# Design review: a nanobody against putative regulatory protein B5G37_04640

The starting design was a 118-residue nanobody (VHH), modelled against the strands and neighbouring helices of B5G37_04640, a putative regulatory protein from Bacillota. All structures and binding outcomes described here came from computation, and none was measured.

Target sequence, possibly one domain of the protein: MQLINIGFGNVVSARRVIAVVSPESAPIKRLGQEARDRGMLIDASFGRKTKSVLIMDSGHVVWSSLTPDVLEQRFTTQTQEDGQMGEEE

Starting nanobody, numbered sequentially along the chain: QVQLVETGGGLVQAGGSLRLSCATSGFNVEYVAMGWYRQAPGKERELVASISIEGTTKYADSVKGRFTISRDNAKNTISLEMNSLKPDDTAVYYCNIIKFLGRPGDNWGQGTQVTVSS

Predicted structure:
Amino acid sequence: MQLINIGFGNVVSARRVIAVVSPESAPIKRLGQEARDRGMLIDASFGRKTKSVLIMDSGHVVWSSLTPDVLEQRFTTQTQEDGQMGEEE
Amino acid sequence: QVQLVETGGGLVQAGGSLRLSCATSGFNVEYVAMGWYRQAPGKERELVASISIEGTTKYADSVKGRFTISRDNAKNTISLEMNSLKPDDTAVYYCNIIKFLGRPGDNWGQGTQVTVSS
Repeated sequence: MQLINIGFGNVVSARRVIAVVSPESAPIKRLGQEARDRGMLIDASFGRKTKSVLIMDSGHVVWSSLTPDVLEQRFTTQTQEDGQMGEEE
Repeated sequence: QVQLVETGGGLVQAGGSLRLSCATSGFNVEYVAMGWYRQAPGKERELVASISIEGTTKYADSVKGRFTISRDNAKNTISLEMNSLKPDDTAVYYCNIIKFLGRPGDNWGQGTQVTVSS
């Protein structure tokens, strides 16, 4: 199981992330509001500006204060370490 | 559970047209970037068209001007209109999420075969 730090000590399972998207577009702002209304929003930005929105395969929407570039670097670093330990899927 | 089902492939003569469709489930196409990929025998899978959340489209040079990607949020589908087809377009075509920074999603459909004859 590959866990990715998304800020402030919060982690998500890398395999359960469908997409990481920018919070700036109107569809994504609407997605966040809808998720909040359904109790499916996880605000991991802790009062800082949301810089990334993670869409989870569970239907949860996660707000992070880390940029998509930083998150991508963490996915890449974690994948390299996991690849060294596990050559089979 | 993410699922992707490609349809619309077939045999067509060079110069012909096809329209591919991608039915998706387990996510909403409105909220993610989507792409069409193709894989010819003995070659690596390549991205040929993409559409962003905002609707911005991009195309590989080999298909630019001939292929058009589109998204239908109400049907939760994406499509690829392919015109002026060439034998070199022969491949299995797949749709997928563009998860982030160009990386495709972890799940692939069966694809749909496109064969262009001379």

In CDR1, Tyr31 lay against target Pro27, Ile28 and Leu31 and hydrogen-bonded to Glu34 on the same helix, while binder Glu30 formed a salt bridge with target Arg30. From CDR2, Ile53 covered target Val21, Pro27 and Ile28, and binder Glu54 met target Ser25. Framework Val2 and CDR1 Phe27 rested on target Ile18, a strand residue. In CDR3, Phe100 and Leu101 reached target Glu72, with the leucine also touching target Asp69.

Each candidate was made from the template, the best design up to that point.

## K99L and L101P

In CDR3, Lys99 had no consistent partner, and Leu101 lay against target Asp69 and Glu72. With leucine and proline in their places, predicted binding was essentially unchanged, and the starting design remained the template.

Leu99 found target Ala19 and Phe75, and binder Arg103 also reached that phenylalanine. Pro101 only grazed target Glu72, while the binder lost Tyr31's hydrogen bond and Glu54's contact. Gains and losses may have cancelled.

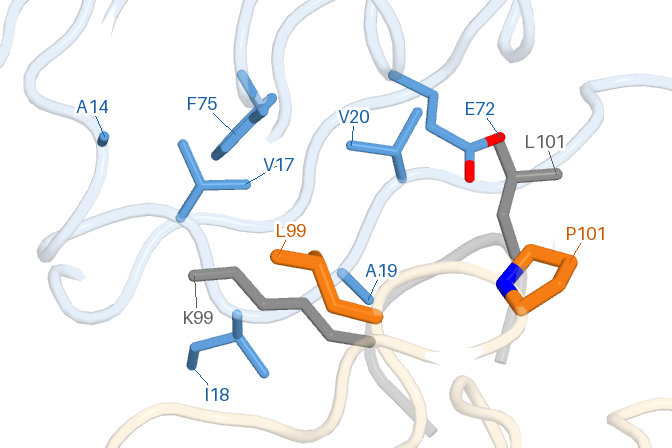
K99L and L101P near target Ala19, Glu72 and Phe75, with old side chains gray, new ones orange and target residues blue. Only one of the repeated predictions is pictured each time, with dashes for its possible hydrogen bonds; some don't hold up in repeat predictions, and the text doesn't count them.

## Y31D and E54Q

Aspartate replaced the CDR1 tyrosine covering target Pro27, Ile28 and Leu31, and glutamine replaced the CDR2 glutamate beside target Ser25. The candidate ranked far lower and could not be placed reliably on the target. A short, charged side chain probably suits that nonpolar patch poorly, although E54Q may have contributed.

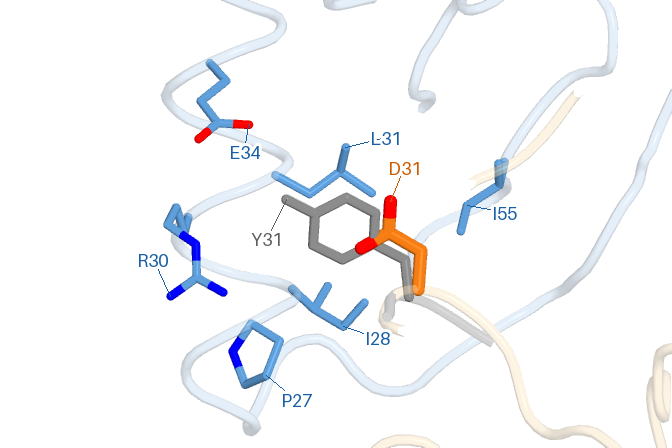
Y31D laid onto the template's pose, near target Pro27, Ile28, Leu31 and Glu34.

## E30L and E54S

These edits removed the acidic groups of binder Glu30, which paired with target Arg30, and binder Glu54, which touched target Ser25. The predicted effect was strongly negative, leaving the binding geometry uncertain. Leucine cannot form a salt bridge, a plausible cost that could not be separated from that of the serine.

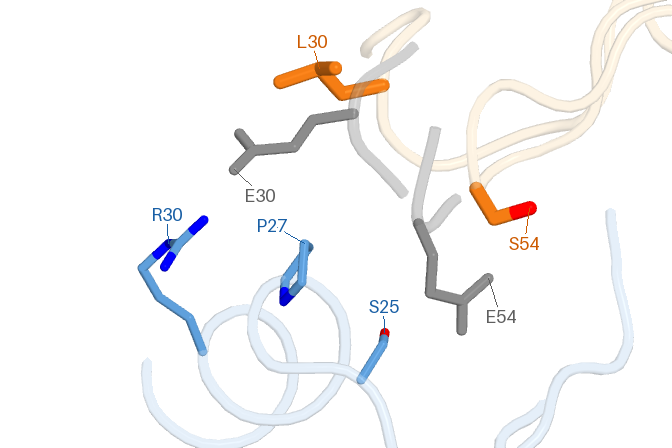
E30L and E54S with target Ser25, Pro27 and Arg30.

## G26E and Y31R

Charges entered CDR1 at Gly26, which brushed target Ile18, and at Tyr31, which lay along the helix around target Ile28. The modelled interaction became much weaker, with no dependable placement. Arginine might in principle pair with target Glu34, but it probably makes a poor substitute for a broad ring over nonpolar residues. Losing glycine could also have strained the loop.

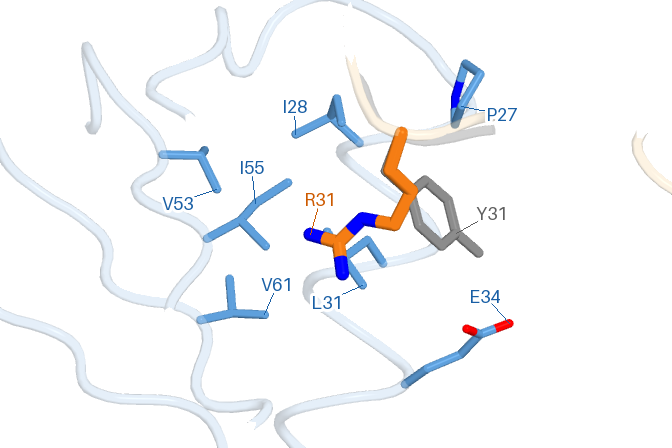
Y31R overlaid on the template's pose, among target Ile28, Leu31, Glu34 and Ile55.

## V32Y and F100V

CDR1 Val32, in faint contact with target Ala19 and Ile55, grew to tyrosine, while CDR3 Phe100, against target Glu72, shrank to valine. Predicted binding was sharply reduced, and no new contacts could be trusted. Tyrosine may have crowded the target's strands, or valine may have fallen short of the helix.

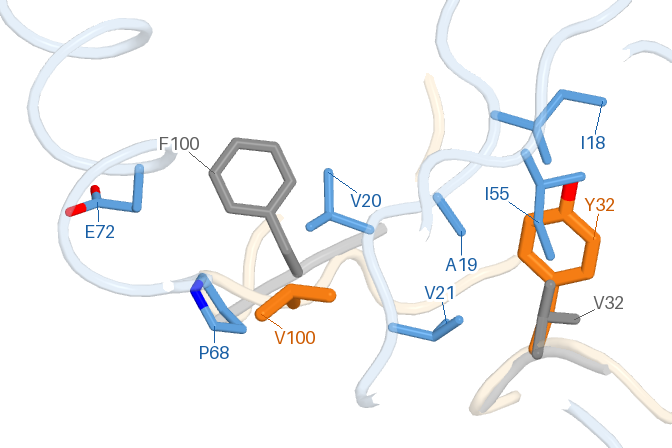
V32Y and F100V laid onto the template's pose, near target Ala19, Ile55 and Glu72.

## Y31F and V32L

In CDR1, Tyr31 lost the hydroxyl available to bond with target Glu34, and Val32, at the edge of target Ala19 and Ile55, became leucine. This candidate was predicted to bind far more weakly, in no clear orientation. The hydrogen bond had vanished without net cost in the first candidate, so crowding by leucine deserves as much suspicion as the missing hydroxyl.

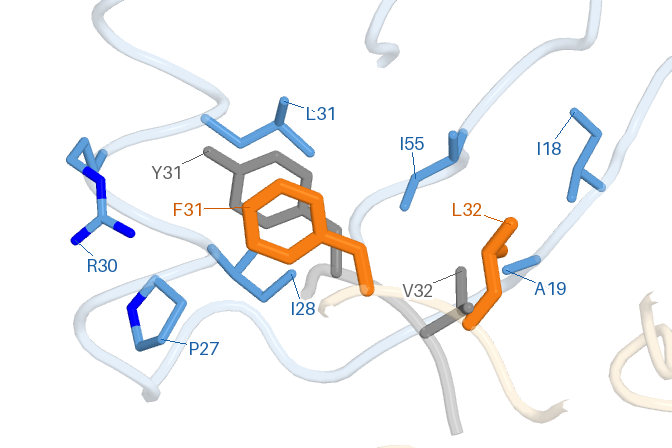
Y31F and V32L with target Ala19, Pro27, Leu31 and Ile55.

## E30Y and R103W

Aromatic residues replaced CDR1 Glu30, the partner of target Arg30, and CDR3 Arg103, which had no lasting contact. The candidate ranked far below the template and had no well-defined position. This second setback on replacing Glu30 suggested that its charge mattered, though tryptophan's bulk was another possible cause.

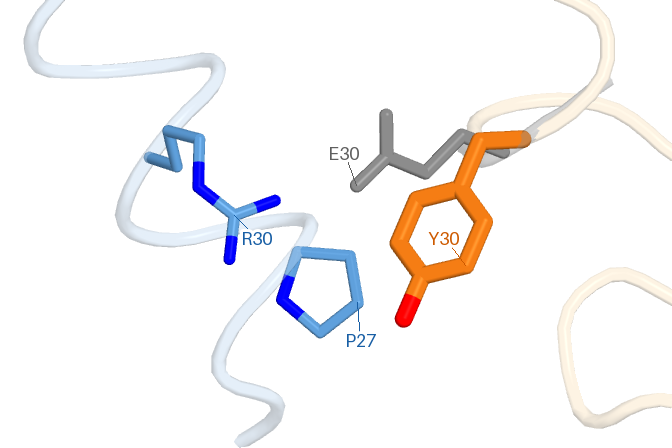
E30Y beside target Pro27 and Arg30.

## L101P and G105N

In CDR3, proline replaced Leu101, which contacted target Asp69 and Glu72, and asparagine replaced Gly105, which had no regular partner. Predicted binding improved, and this candidate became the template.

Asn105 hydrogen-bonded to the backbone of target Ile18, while Pro101 only skimmed target Glu72. Binder Ile97, Lys99 and Phe100 gained contacts with target Ile18, Ala19 and Leu71, respectively. Both edits restrict backbone freedom and may have settled the loop along the target's strand. L101P had brought no gain alongside K99L, which points toward Asn105 or the combination, but neither edit was tested alone.

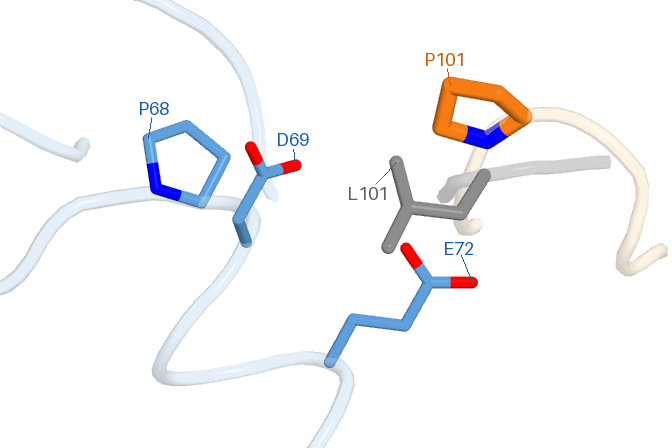
L101P beside target Pro68, Asp69 and Glu72.

## G26R and F100S

CDR1 Gly26, lightly touching target Ile18, became arginine. Serine replaced CDR3 Phe100, which now sat among target Val20, Leu71, Glu72 and Phe75. The predicted effect was large and negative.

Ser100 kept only target Glu72, and Arg26 made marginal contact with target Ile18 and Asp57. Binder Asn105 lost its hydrogen bond, while Lys99 gained one to the backbone of target Ala14. Removing a hydrophobic anchor may have let CDR3 slip.

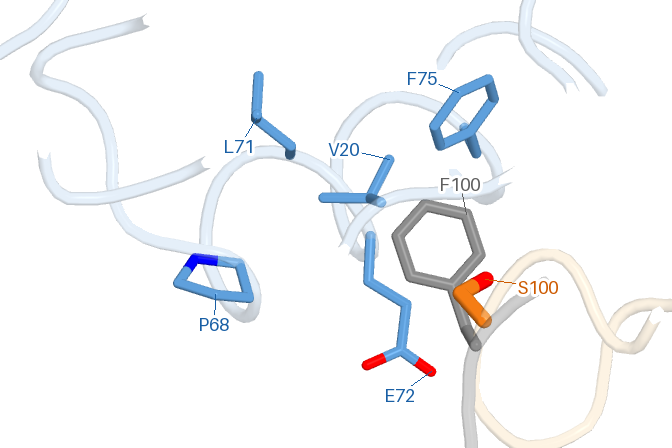
F100S among target Val20, Pro68, Leu71, Glu72 and Phe75.

## E54G and F100I

Glycine replaced CDR2 Glu54, by now only brushing target Ser25, and isoleucine replaced binder Phe100 against target Val20 and the Phe75 helix. The modelled interaction weakened greatly, and its geometry was unresolved. Hydrophobicity alone may not suffice at position 100, where isoleucine's branch near the backbone could fit badly. Glycine may also have loosened CDR2.

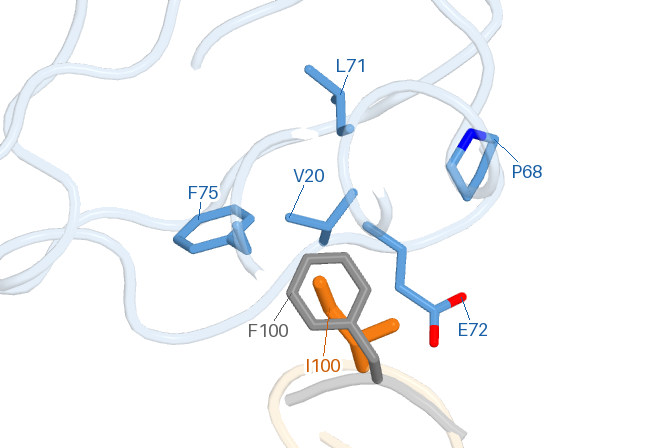
F100I with target Val20, Leu71, Glu72 and Phe75.

## E54L and P101L

Binder Glu54 and Pro101, in glancing contact with target Ser25 and Glu72 respectively, both became leucine. The candidate ranked much lower, without a credible docked arrangement. Such light contacts do not explain the drop, especially as the starting design had carried Leu101. Proline may have been supporting the new CDR3 conformation.

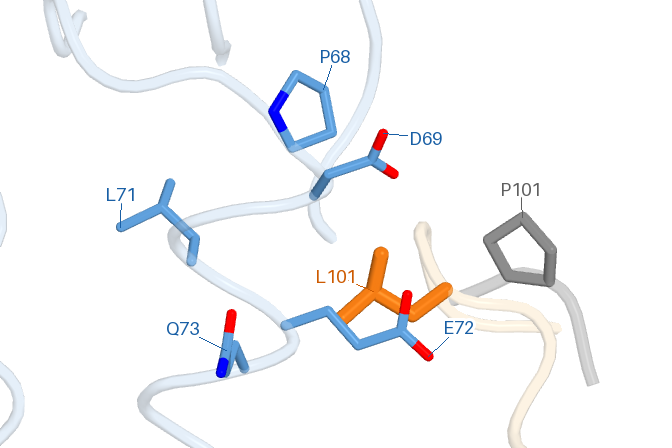
P101L superposed on the template's pose, near target Pro68, Asp69 and Glu72.

## P101V and R103I

Branched nonpolar residues replaced CDR3 Pro101, which grazed target Glu72, and CDR3 Arg103, which in this template hydrogen-bonded to target Thr76. Predicted binding fell steeply.

Val101 lay against target Glu72 and Ile103 against target Val17 and Phe75, but binder Lys99 lost contact with target Ala19. The added packing apparently failed to offset the lost polar contact or an altered loop shape.

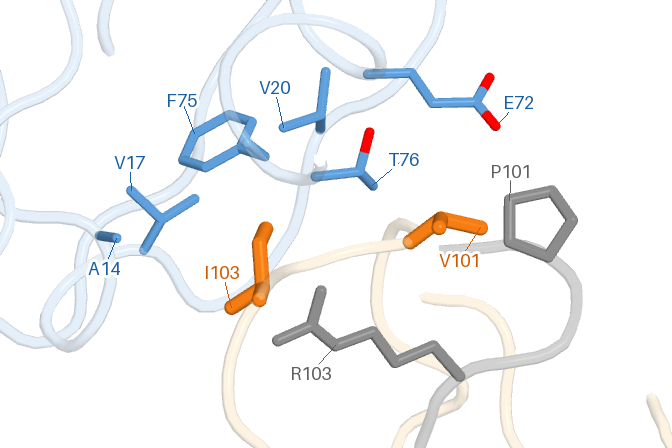
P101V and R103I near target Val17, Glu72, Phe75 and Thr76, with the template laid onto the new pose.

## K99V and R103S

CDR3 Lys99 lay over target Ile18 and Ala19, hydrogen-bonded to the backbone of target Val17 and paired its own backbone with target Val20. It became valine, while binder Arg103, bonded to target Thr76, became serine. Much weaker binding was predicted, and no reliable complex emerged. Both replacements were probably too short to preserve the side-chain contacts.

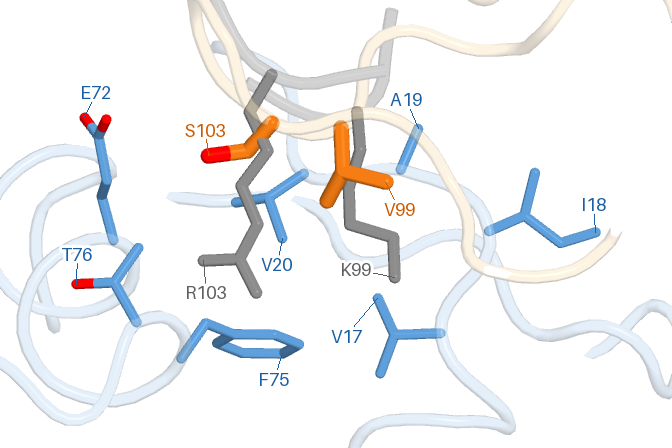
K99V and R103S with target Val17, Ile18, Ala19, Val20 and Thr76.

## N28I and P101L

CDR1 Asn28, which had no stable contact, became isoleucine, and CDR3 Pro101, just touching target Glu72, reverted to leucine. The predicted effect was heavily negative, with the nanobody's position left in doubt. Direct contacts offer no explanation. A second drop involving P101L fitted a role for proline in loop shape, though each came with another edit.

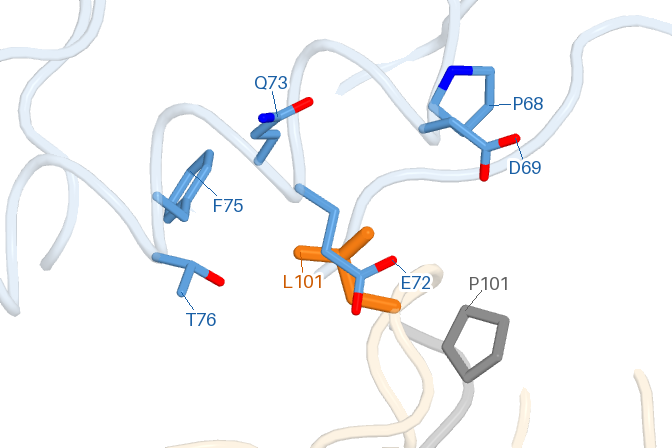
P101L laid onto the template's pose, beside target Asp69, Glu72 and Gln73.

## Y31S and F100S

Serine replaced both CDR1 Tyr31, on target Pro27, Ile28 and Leu31, and CDR3 Phe100, on target Val20, Leu71, Glu72 and Phe75. The candidate ranked far lower and found no convincing seat on the target. Small polar side chains presumably left both hydrophobic patches uncovered.

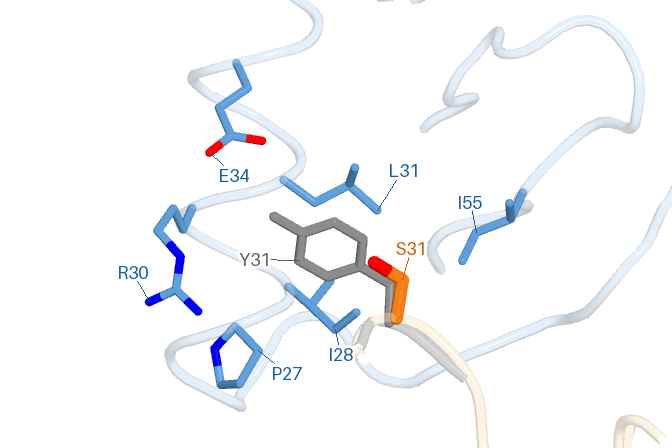
Y31S overlaid on the template's pose, near target Pro27, Ile28, Leu31 and Glu34.

## K99L and F100L

Leucines replaced CDR3 Lys99, which ran along target Val17 to Val20, and its neighbour Phe100, which met target Val20, Leu71, Glu72 and Phe75. The candidate was predicted to bind more tightly and became the template, retaining Pro101 and Asn105.

Leu99 kept the backbone pairing with target Val20 and nestled against target Val17, Ile18, Ala19 and Phe75. Leu100 held target Val20, Glu72 and Phe75, exchanging Leu71 for Pro68. Leucine plausibly suits this greasy surface better than lysine, and it branches farther from the backbone than valine or isoleucine. K99L had been neutral in its earlier pairing, so the gain may have depended on F100L or on the surrounding loop.

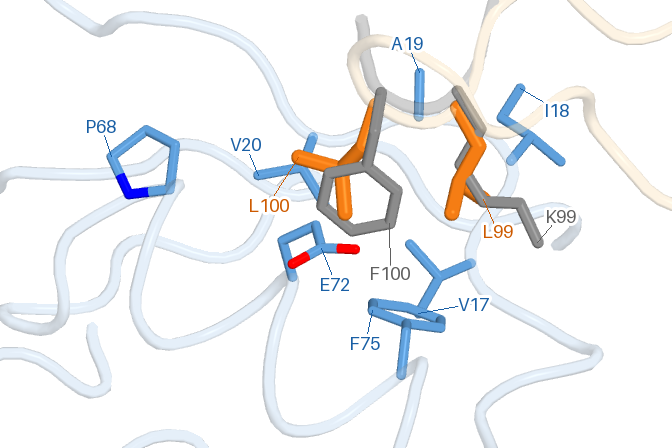
K99L and F100L among target Val17, Ala19, Val20, Pro68 and Phe75.

## I97R and R103Y

CDR3 Ile97, resting on target Ile18, became arginine. Tyrosine replaced binder Arg103, which now lay against target Phe75 and hydrogen-bonded to its backbone. Predicted binding was greatly reduced, and the new contacts could not be established. A charge beside target Ile18 was probably unfavorable, and tyrosine may have lacked arginine's flexible reach.

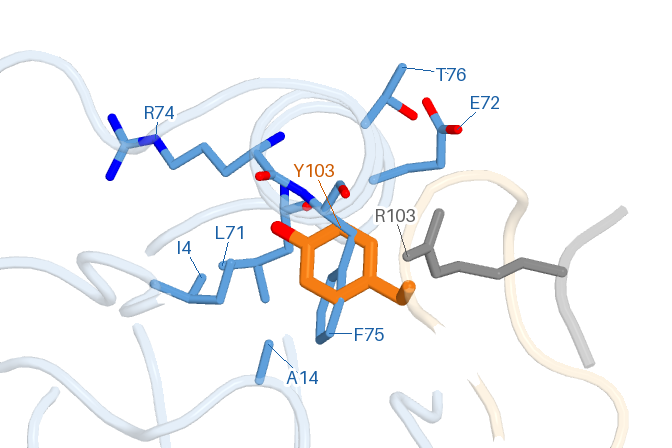
R103Y superposed on the template's pose, near target Arg74, Phe75 and Thr76.

## L99V and N105W

In CDR3, valine replaced Leu99, which spanned target Val17 to Val20 and reached target Phe75. Tryptophan replaced binder Asn105, which bonded to the backbone of target Ile18. The modelled interaction got far weaker.

Val99 retained only target Val17 and Ile18. Trp105 lay on target Ile18 and Asp57 and bonded to the backbone of target Arg15. Binder Asp106 gained a salt bridge with that arginine and binder Val2 reached target Asp57, but CDR2 Ile53 left target Pro27 and Ile28. The nanobody seemed to have shifted, trading central contacts for peripheral ones.

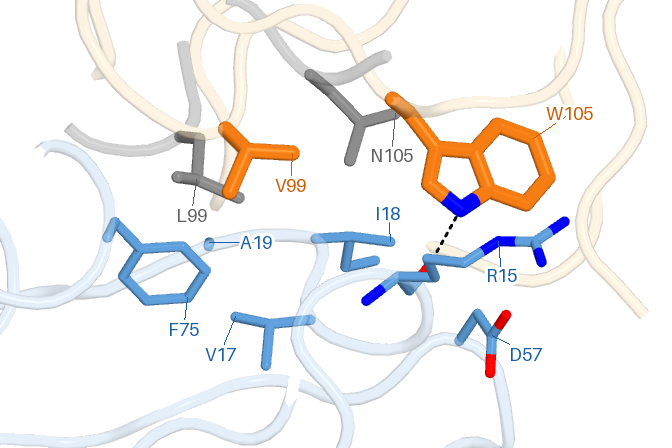
L99V and N105W with target Arg15, Val17, Ile18, Asp57 and Phe75.

## I53R and R103W

Arginine replaced CDR2 Ile53, which covered target Val21, Pro27 and Ile28, and tryptophan replaced CDR3 Arg103 beside target Phe75. This candidate ranked far lower, with no trustworthy placement, and the template was kept. Burying a charge on the nonpolar patch was a likely penalty, and tryptophan may not have reproduced Arg103's bond to the target backbone.

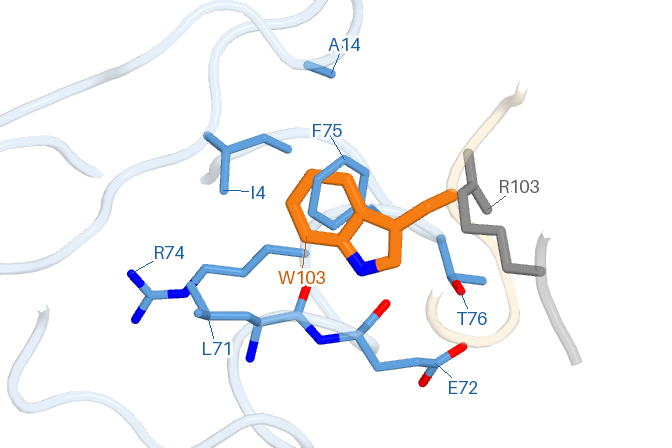
R103W laid onto the template's pose, near target Leu71, Phe75 and Thr76.

## The design with K99L, F100L, L101P and G105N

The best design carried these four CDR3 edits. It ranked far higher than the start, and its interface was predicted with moderate confidence.

Final sequence: QVQLVETGGGLVQAGGSLRLSCATSGFNVEYVAMGWYRQAPGKERELVASISIEGTTKYADSVKGRFTISRDNAKNTISLEMNSLKPDDTAVYYCNIILLPGRPNDNWGQGTQVTVSS

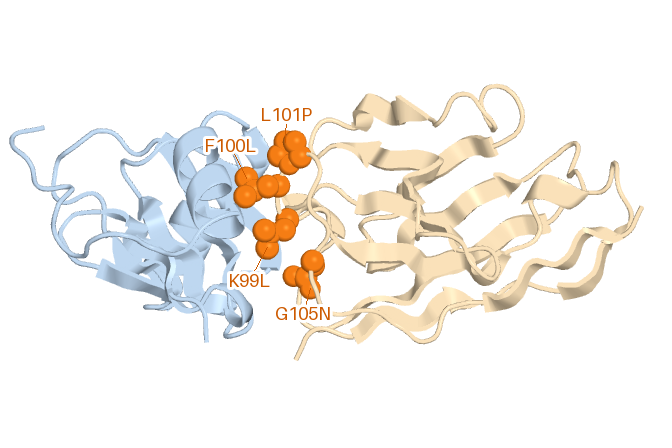
The whole final complex, with the target pale blue, the binder pale orange and the side chains that differ from the start as orange spheres.

## What the target wants from a binder

The predictions favored a CDR3 lying along target Val17 to Val20 and reaching across to target Phe75. Leucines at binder positions 99 and 100 supplied the nonpolar packing, supported by hydrogen bonds to the target backbone from Leu99, Arg103 and Asn105. Binder Ile97 and Val2 covered target Ile18, while Pro101 may have shaped the loop.

At the helix around target Ile28, the favored binder kept tyrosine at 31, a compact valine at 32, a nonpolar isoleucine at 53 and glutamate at 30 opposite target Arg30.

Lower-ranked candidates put charges at binder positions 31, 53 or 97, used serine, valine or isoleucine at 100 or valine at 99, enlarged Val32 or Asn105, or replaced Glu30, Glu54, Pro101 or Arg103. Because edits always came in pairs, these are changes the predictions caution against, and their individual costs remain unknown.